# A nanobody against a charged helical face of tbc-8

A phenylalanine stands out among the charged side chains on one helical face of tbc-8, a Rab GTPase-activating protein from Caenorhabditis elegans. That face is our target site, and the binder is a 125-residue nanobody.

Target sequence: INTKEVRRMAWPYLLGLFEWNESPESRLEQFTSQYWQDIEEWRVLEAEVRRRDEEAFRAARARKAASPVREESCDVFEDPNEPTCSQHYDRENLITLFRANLHRIDKDVERCDRNLMFFSNKDNLESLRRVMYTYVRRNLEEGYTQGMCDLLAPLLVTFEDEALTLECFSLLMLRQRGKFPQRPGMSKCLLNLRSLIQVVDPQIYALISDIDYAQALSFAFRWFLLDFKRELSYECTYKVWEVIWAAQ

Starting nanobody: EVQLVESGGRLVRTGGSLRLSCAASGMRFDWHAMGWFRQAPGKEREVVAVISFSGYYTWYADSVKGRFTISRDNAKNTVYLQMNSLKPEDTAVYYCARDESYGEEDYTPSAYDYWGQGTQVTVSS

Predicted starting complex, target first:
């Protein structure tokens, strides 16, 4: 796969979004329609997050001006005025959870691949953020994990289509779940790396052979977590990802 | 690529007025509280005023309350500090800074992740 256009066509099939005998056009339209609906839903939630940020600003200033006494969070866990109704409890919990995730996403998006020409355009950074917000809204139990933007960004650069990017990213994240946390995938990757080192560089292998392989190779943890994304140029990353996806 | 660029600092007489501006780029401006800090020669950097994300809530150090007004224009990605009734004690380098605590921070410089280069304000007697 040597061009961006070929990758746009092939990657959805390699990731398993489409079957090889499938015509994708009607599904692409459905993905776009659902994506827009999801955005409309979480924009309401984002507005509430922003109101919460404003209120936190005011409260912190008022609390600091009144007293330097420590901030006791345990006193407000159970609001005495809040009824024990699942609707109110679920909504407040949802806003709190989404707020924490949005703050993490915003940090990572700001720093993601800023040296790449694609992301010097602010509209593309906004696209990255919208897709990530939408993913996390769909997957709030999982939430945002540092580094997800690193996996999302090359897909967005390739597809330049937010809805398609989201659907492919969702499938990519399912593959990544097999590596974490109580799954044998990461251990398998590290074990295979140790075996490769034994063949390629016996001197390094001798240095690490008496140490548990997970400890000795912990430096490679980020490699396998992010499928080498931070270690390689985009072009090399694309080639590695295509091999990984084809092998599974 | 977040950049904050202050402007407007100059020499003014006691009792005069001055407006500082801080142009922000490379960021989602309206998702960050902003602050003005100052550092007089031989002194620690101190907070002057802070403003919430929308601009609706503000806070001022006691030494400037009633004389300084912080404001922001989110359409122009700009924060302002209107300084009136200037005193020689206001002489300092003034810095614009971006809050990273999402409004829950105390007033120390450690709560701010990006800073401008500073603009000199000198108030003559």
């Amino acid at each position: 796969i040597n061009t961006k256009e070929v990758r746009r066509m092939a990657w959805p099939y390699l990731l398993g979004l489409f079957e090889w005998n499938e015509s994708p056009e009607s599904r692409l339209e459905q993905f776009t329609s659902q994506y827009w609906q999801d955005i409309e839903e979480w924009r309401v939630l984002e507005a509430e997050v922003r109101r919460r940020d404003e209120e936190a600003f005011r409260a912190a200033r008022a609390r600091k001006a009144a007293s330097p006494v420590r901030e006791e969070s345990c006193d407000v866990f159970e609001d005495p005025n809040e009824p024990t109704c699942s609707q109110h409890y679920d909504r407040e919990n949802l806003i709190t959870l989404f707020r924490a995730n949005l703050h993490r996403i915003d940090k990572d998006v700001e720093r993601c691949d800023r040296n790449l020409m694609f992301f010097s355009n602010k509209d593309n950074l906004e696209s990255l953020r919208r897709v990530m917000y939408t993913y996390v809204r769909r997957n709030l139990e999982e939430g945002y994990t540092q580094g997800m933007c690193d996996l999302l960004a090359p897909l967005l650069v390739t597809f330049e289509d937010e809805a398609l990017t989201l659907e492919c990213f969702s499938l990519l994240m399912l593959r990544q779940r097999g590596k974490f946390p109580q799954r044998p995938g990461m251990s398998k990757c590290l074990l295979n790396l140790r075996s490769l080192i034994q063949v390629v560089d016996p001197q390094i292998y001798a240095l690490i052979s008496d140490i548990d392989y997970a400890q000795a190779l912990s430096f490679a943890f980020r490699w396998f977590l992010l499928d080498f994304k931070r270690e390689l140029s985009y072009e090399c990353t694309y080639k590695v990802w295509e091999v990984i996806w084809a092998a599974q | 690529e977040v950049q904050l660029v202050e402007s407007g600092g100059r020499l003014v007489r006691t009792g005069g007025s001055l407006r500082l501006s801080c142009a922000a780029s490379g960021m989602r401006f309206d998702w960050h509280a902003m602050g003005w800090f100052r550092q007089a020669p031989g002194k620690e950097r101190e907070v002057v005023a802070v403003i919430s994300f929308s601009g609706y809530y503000t806070w001022y150090a006691d030494s400037v309350k009633g004389r300084f007004t912080i404001s922001r224009d989110n359409a122009k990605n700009t924060v302002y500090l209107q300084m009136n009734s200037l005193k020689p004690e206001d002489t300092a380098v003034y810095y614009c800074a971006r809050d990273e605590s999402y409004g829950e921070e105390d007033y120390t410089p450690s709560a701010y992740d990006y800073w401008g280069q500073g603009t000199q304000v000198t108030v003559s007697s």

Every structure and binding effect described here is a computational prediction, not a measurement. Residues are numbered sequentially along each chain, not by an antibody scheme. Each variant is compared with the parent sequence, meaning the best design so far.

## CDR2 and its neighbouring loops

I'm tempted to drop the variant with I51L's counterpart pair, I51->L and W59->D, from the panel. Would that mean missing a better binder?

Result: No, drop it; predicted binding declines sharply. In the parent sequence, binder W59 lies against target R61, while binder I51 only grazes target F57. The variant has no reliable placement on the target. Losing a broad ring beside the arginine may be responsible, but the two mutations cannot be separated.

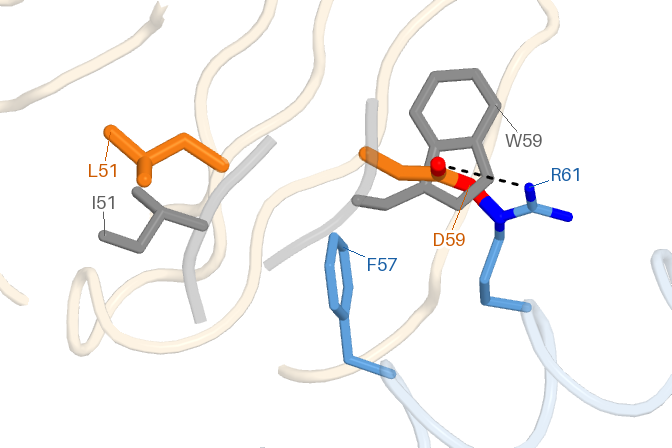
Binder W59->D and I51->L with target F57 and R61, old side chains in gray, new ones in orange and target residues in blue. The close-ups each come from a single predicted structure, whose polar contacts are dashed; the description keeps to bonds found in a majority of the models.

Does pairing I51->L with E104->V enhance affinity over the parent sequence?

Result: No, predicted affinity is greatly diminished. Binder E104, in CDR3, rests on target A56 and forms a salt bridge with target R99. Valine cannot pair with a charge, and it meets target L116 and Y234 in a different binding pose. Binder L51 makes no lasting contact, though it may share the blame.

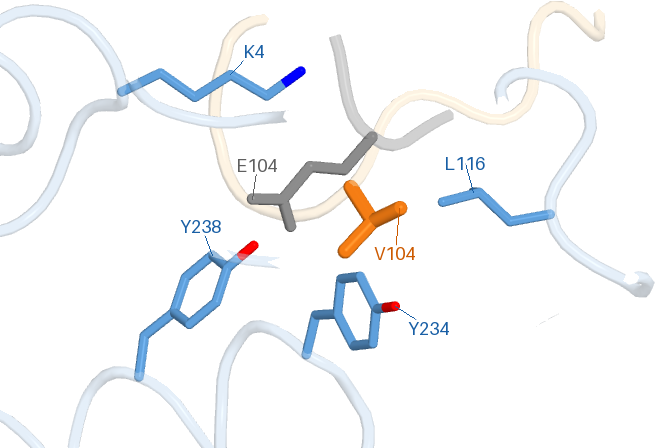
Binder E104->V with target K4, L116, Y234 and Y238, the old binder overlaid on the new pose.

So if I introduce S54->Y in CDR2, does binding go down?

Result: Yes, predicted binding drops. Binder S54 hydrogen-bonds to target E54 through both backbone and side chain. Tyrosine keeps the backbone bond but trades the other for packing, and binder R28 loses its hydrogen bond to target Y133. A short hydroxyl side chain seems better placed for this glutamate.

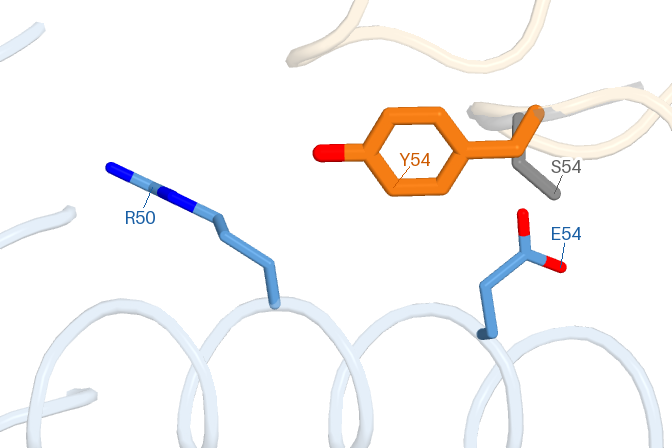
Binder S54->Y with target R50 and E54.

## CDR1 and CDR3

In which direction do W31->A and Y112->W push binding?

Result: Steeply downward, in the prediction. Binder W31, in CDR1, covers target E46, V49 and R50, whereas alanine holds no stable contact. Binder position 112, in CDR3, engages the target with neither side chain. The lost tryptophan surface is therefore the likelier cause, although it is not tested alone.

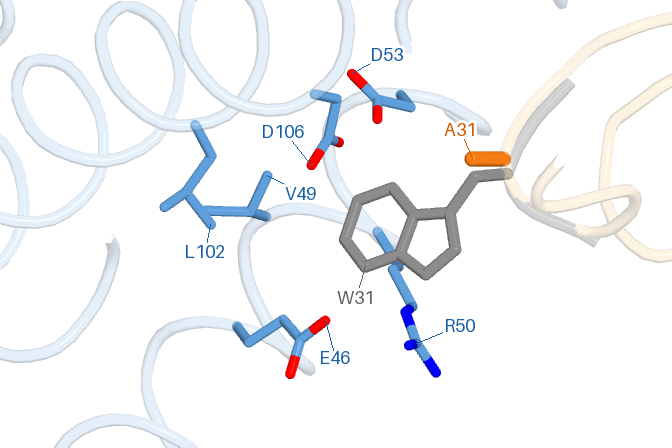
Binder W31->A with target E46, V49, R50, D53, L102 and D106.

Is the variant with M27->F and D106->F a poorer binder than the parent sequence?

Result: No, it is predicted to be slightly better. Binder position 27, in CDR1, just brushes target E110 before and after. In CDR3, binder D106 scarcely reaches target K64, but its replacement settles against target F57, A60 and R61. Binder T58 also gains a backbone hydrogen bond to that arginine. A ring plausibly suits this partly nonpolar patch better than a carboxylate, though either mutation could contribute. Both join the parent sequence.

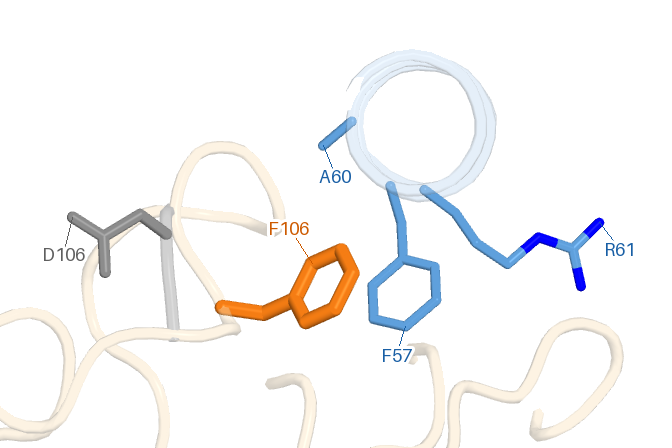
Binder D106->F with target F57, A60 and R61, the old binder overlaid on the new pose.

## The rings near target E54 and H103

Suppose I leave out the variant with Y56->N and Y102->F. Am I missing a better binder?

Result: No, leave it out; computed binding falls a long way. Binder position 56, in CDR2, stays at the fringe of target E54. In CDR3, binder F102 keeps the tyrosine's packing against target H103 and K107 and adds target D53. Binder S54 loses its backbone hydrogen bond to target E54, but the contacts hardly explain so large a decline.

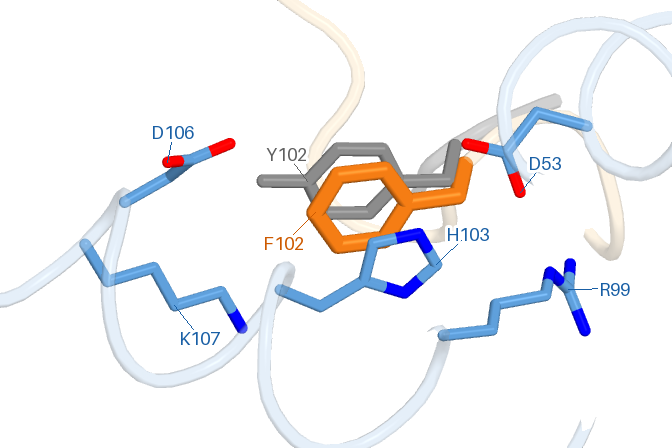
Binder Y102->F with target D53, R99, H103, D106 and K107.

Do F53->Y and Y56->K, both in CDR2, give enhanced affinity?

Result: No, modelled affinity is diminished. Binder Y53 meets target D53 and E54 just as phenylalanine does, and binder K56 remains peripheral. Farther away, binder E104 loses its hold on target A56 and R99. That may matter, but nothing local shows which mutation is responsible.

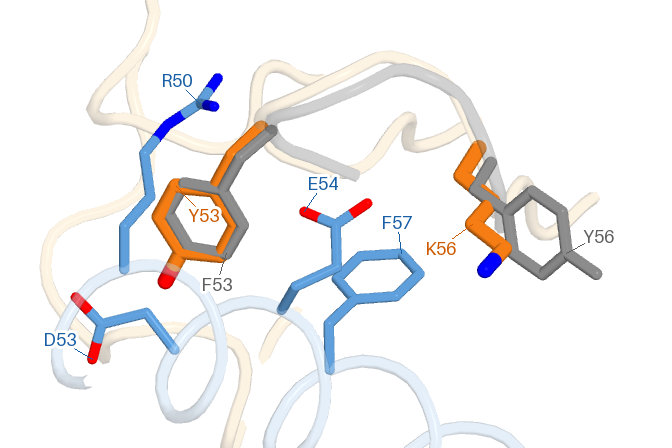
Binder F53->Y and Y56->K with target R50, D53, E54 and F57.

And if I introduce F53->W with Y102->H, does binding go down?

Result: No, predicted binding goes up. Binder W53 still lies against target E54, shifts its other packing from target D53 to R50, and hydrogen-bonds to the R50 backbone. Tryptophan's ring NH offers a donor that phenylalanine lacks. Binder H102 stays on target H103 and gains a backbone hydrogen bond to target R99. It leaves target K107, which now forms a salt bridge with binder E100. These polar contacts may explain the gain, which belongs to the pair. Both mutations are carried forward.

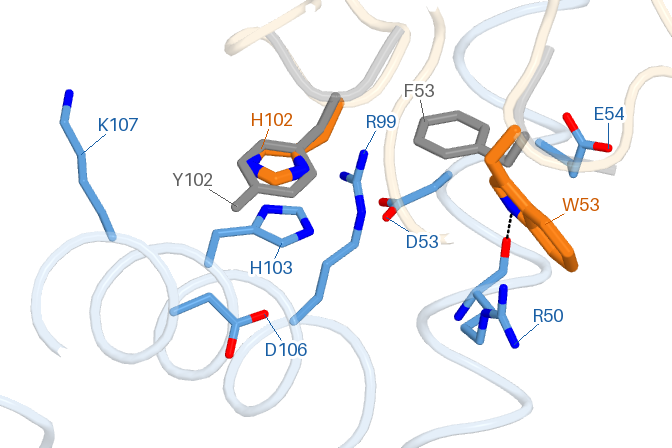
Binder F53->W and Y102->H with target R50, D53, E54, R99, H103 and K107.

## Around target F57

Which way does Y57->H, in the binder's CDR2, push binding?

Result: Far downward, as modelled. Binder Y57 leans on target F57 and R58. With histidine there, the nanobody finds no dependable pose. The smaller, more polar ring may be unable to supply the same packing.

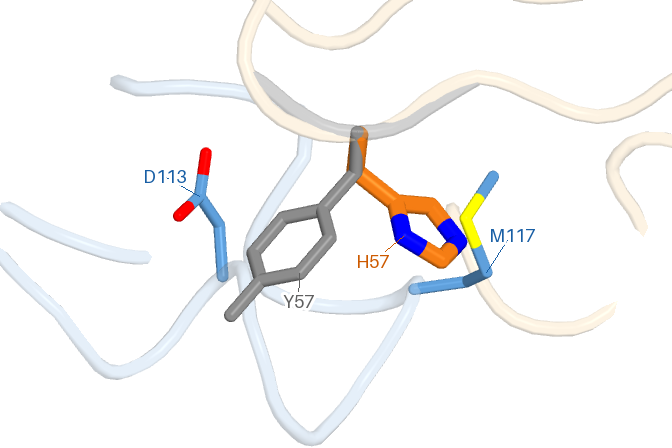
Binder Y57->H with target D113 and M117, the old binder overlaid on the new pose.

Does Y57->F make the nanobody a poorer binder than the parent sequence?

Result: Yes, a far poorer one by prediction. The pose changes, and the ring leaves target F57 and R58 for target F118, F119, N124, L156, V157 and E160. Taken with the histidine variant, this suggests that both tyrosine's ring and its hydroxyl matter, although its contacts reveal no specific job for the hydroxyl.

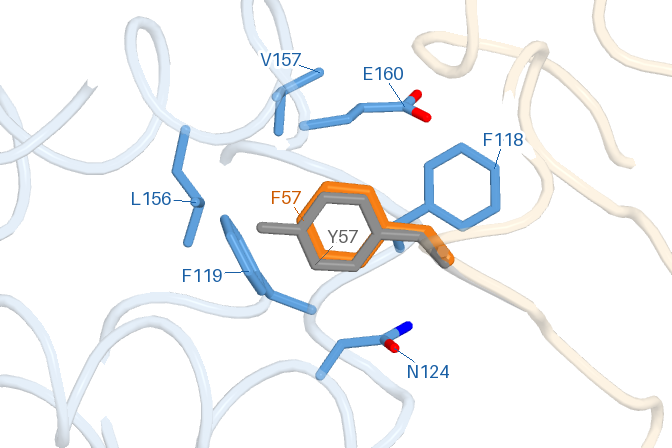
Binder Y57->F with target F118, F119, N124, L156, V157 and E160, the old binder overlaid on the new pose.

Would dropping V50->F from the panel cost us a better binder?

Result: No, drop it; binding is expected to decline. Binder position 50, in CDR2, touches target F57 with either side chain. With phenylalanine there, binder A33 loses contact with that ring, and binder D30 loses a salt bridge to target R50. The extra bulk may nudge CDR1 out of place.

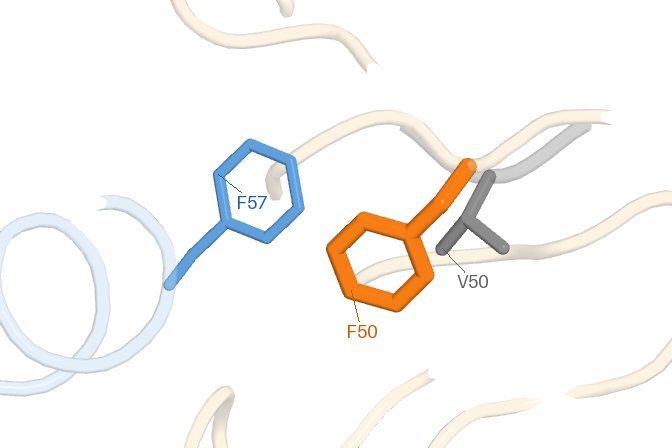
Binder V50->F with target F57.

Does V50->S show enhanced affinity over the parent sequence?

Result: No, predicted affinity is comparable. Serine still touches target F57, and binder E1 gains a salt bridge to target R114 while approaching the like charge of target D113. Valine's bulk appears dispensable, but the parent sequence stays unchanged.

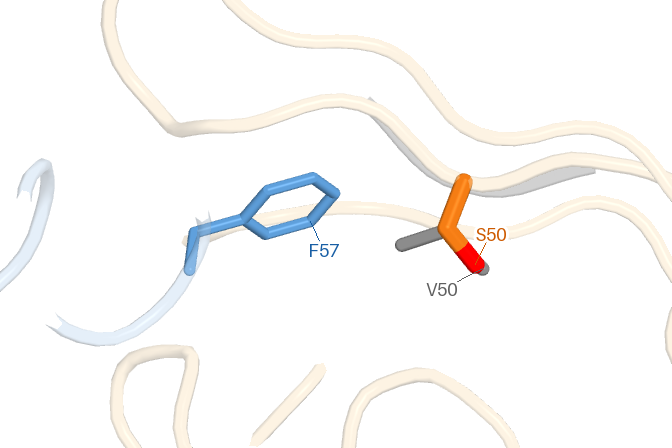
Binder V50->S with target F57.

So if I introduce V50->A, does binding go down?

Result: No, computed binding rises slightly. Alanine keeps the contact with target F57, and binder W53 gains a backbone hydrogen bond to target E54. One reading of the series is that a small side chain leaves room for the target's ring, with serine's polarity cancelling that advantage. A50 enters the parent sequence.

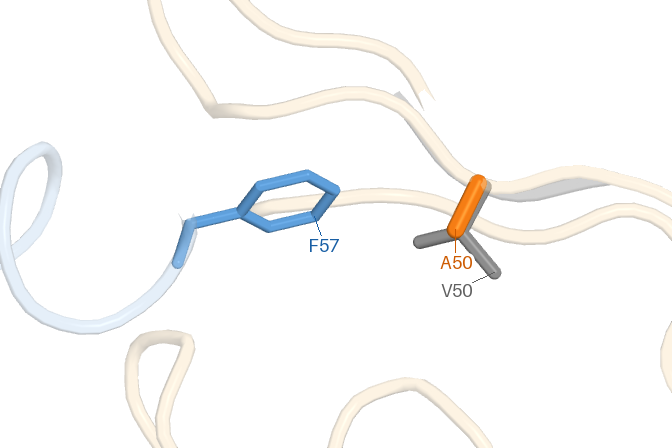
Binder V50->A with target F57.

## CDR3 beside target H103 and E110

In which direction do H102->S and Y114->D push binding?

Result: Downward, in the prediction. Binder S102 retains histidine's hydrogen bonds to target R99 and H103, along with its packing on the latter. Binder Y114 skims target E110 and R114, while aspartate makes no steady contact. Elsewhere, binder W53 loses its hydrogen bonds to target E54. That loss may contribute, but the contacts do not tie it to either mutation, and neither is kept.

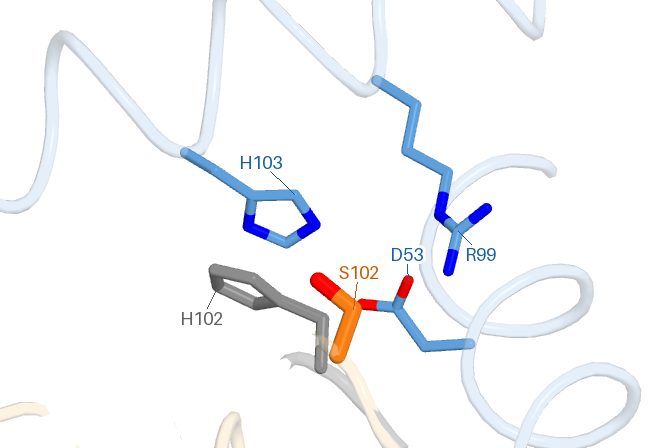
Binder H102->S with target D53, R99 and H103.

## The whole interface

The best design carries M27->F, V50->A, F53->W, Y102->H and D106->F, and it is predicted to bind far better than the starting nanobody.

Final sequence: EVQLVESGGRLVRTGGSLRLSCAASGFRFDWHAMGWFRQAPGKEREVVAAISWSGYYTWYADSVKGRFTISRDNAKNTVYLQMNSLKPEDTAVYYCARDESHGEEFYTPSAYDYWGQGTQVTVSS

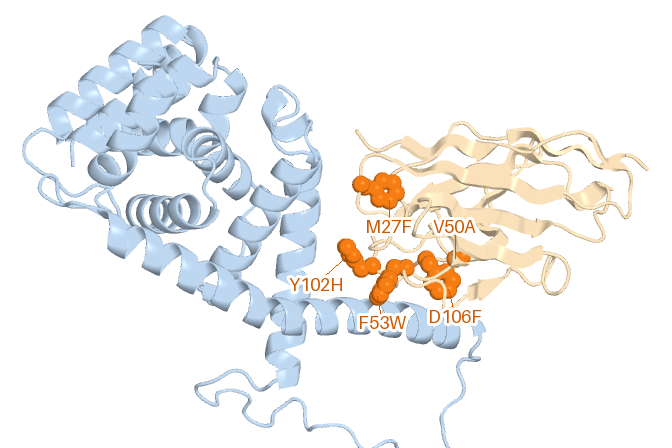
The whole final complex, with the target in pale blue, the binder in pale orange and side chains that differ from the start as orange spheres.

What does this target want from a binder? The predictions favor surrounding target F57 with small side chains at binder positions 33 and 50, tyrosine at 57 and phenylalanine at 106. Along the same helix, they favor binder tryptophans at 31, 53 and 59 lying against charged side chains, and serines at 52 and 54 hydrogen-bonding to target E54. Binder H102 meets target H103, while binder R28, D30, R98, E100 and E104 pair with opposite charges.

The predictions argue against bulky rings at binder positions 50 and 54, and against replacing binder Y57 even with phenylalanine. They also favor leaving binder W31, W59 and E104 in place. That advice, like the support for W53, H102 and F106, rests on paired mutations and is less certain.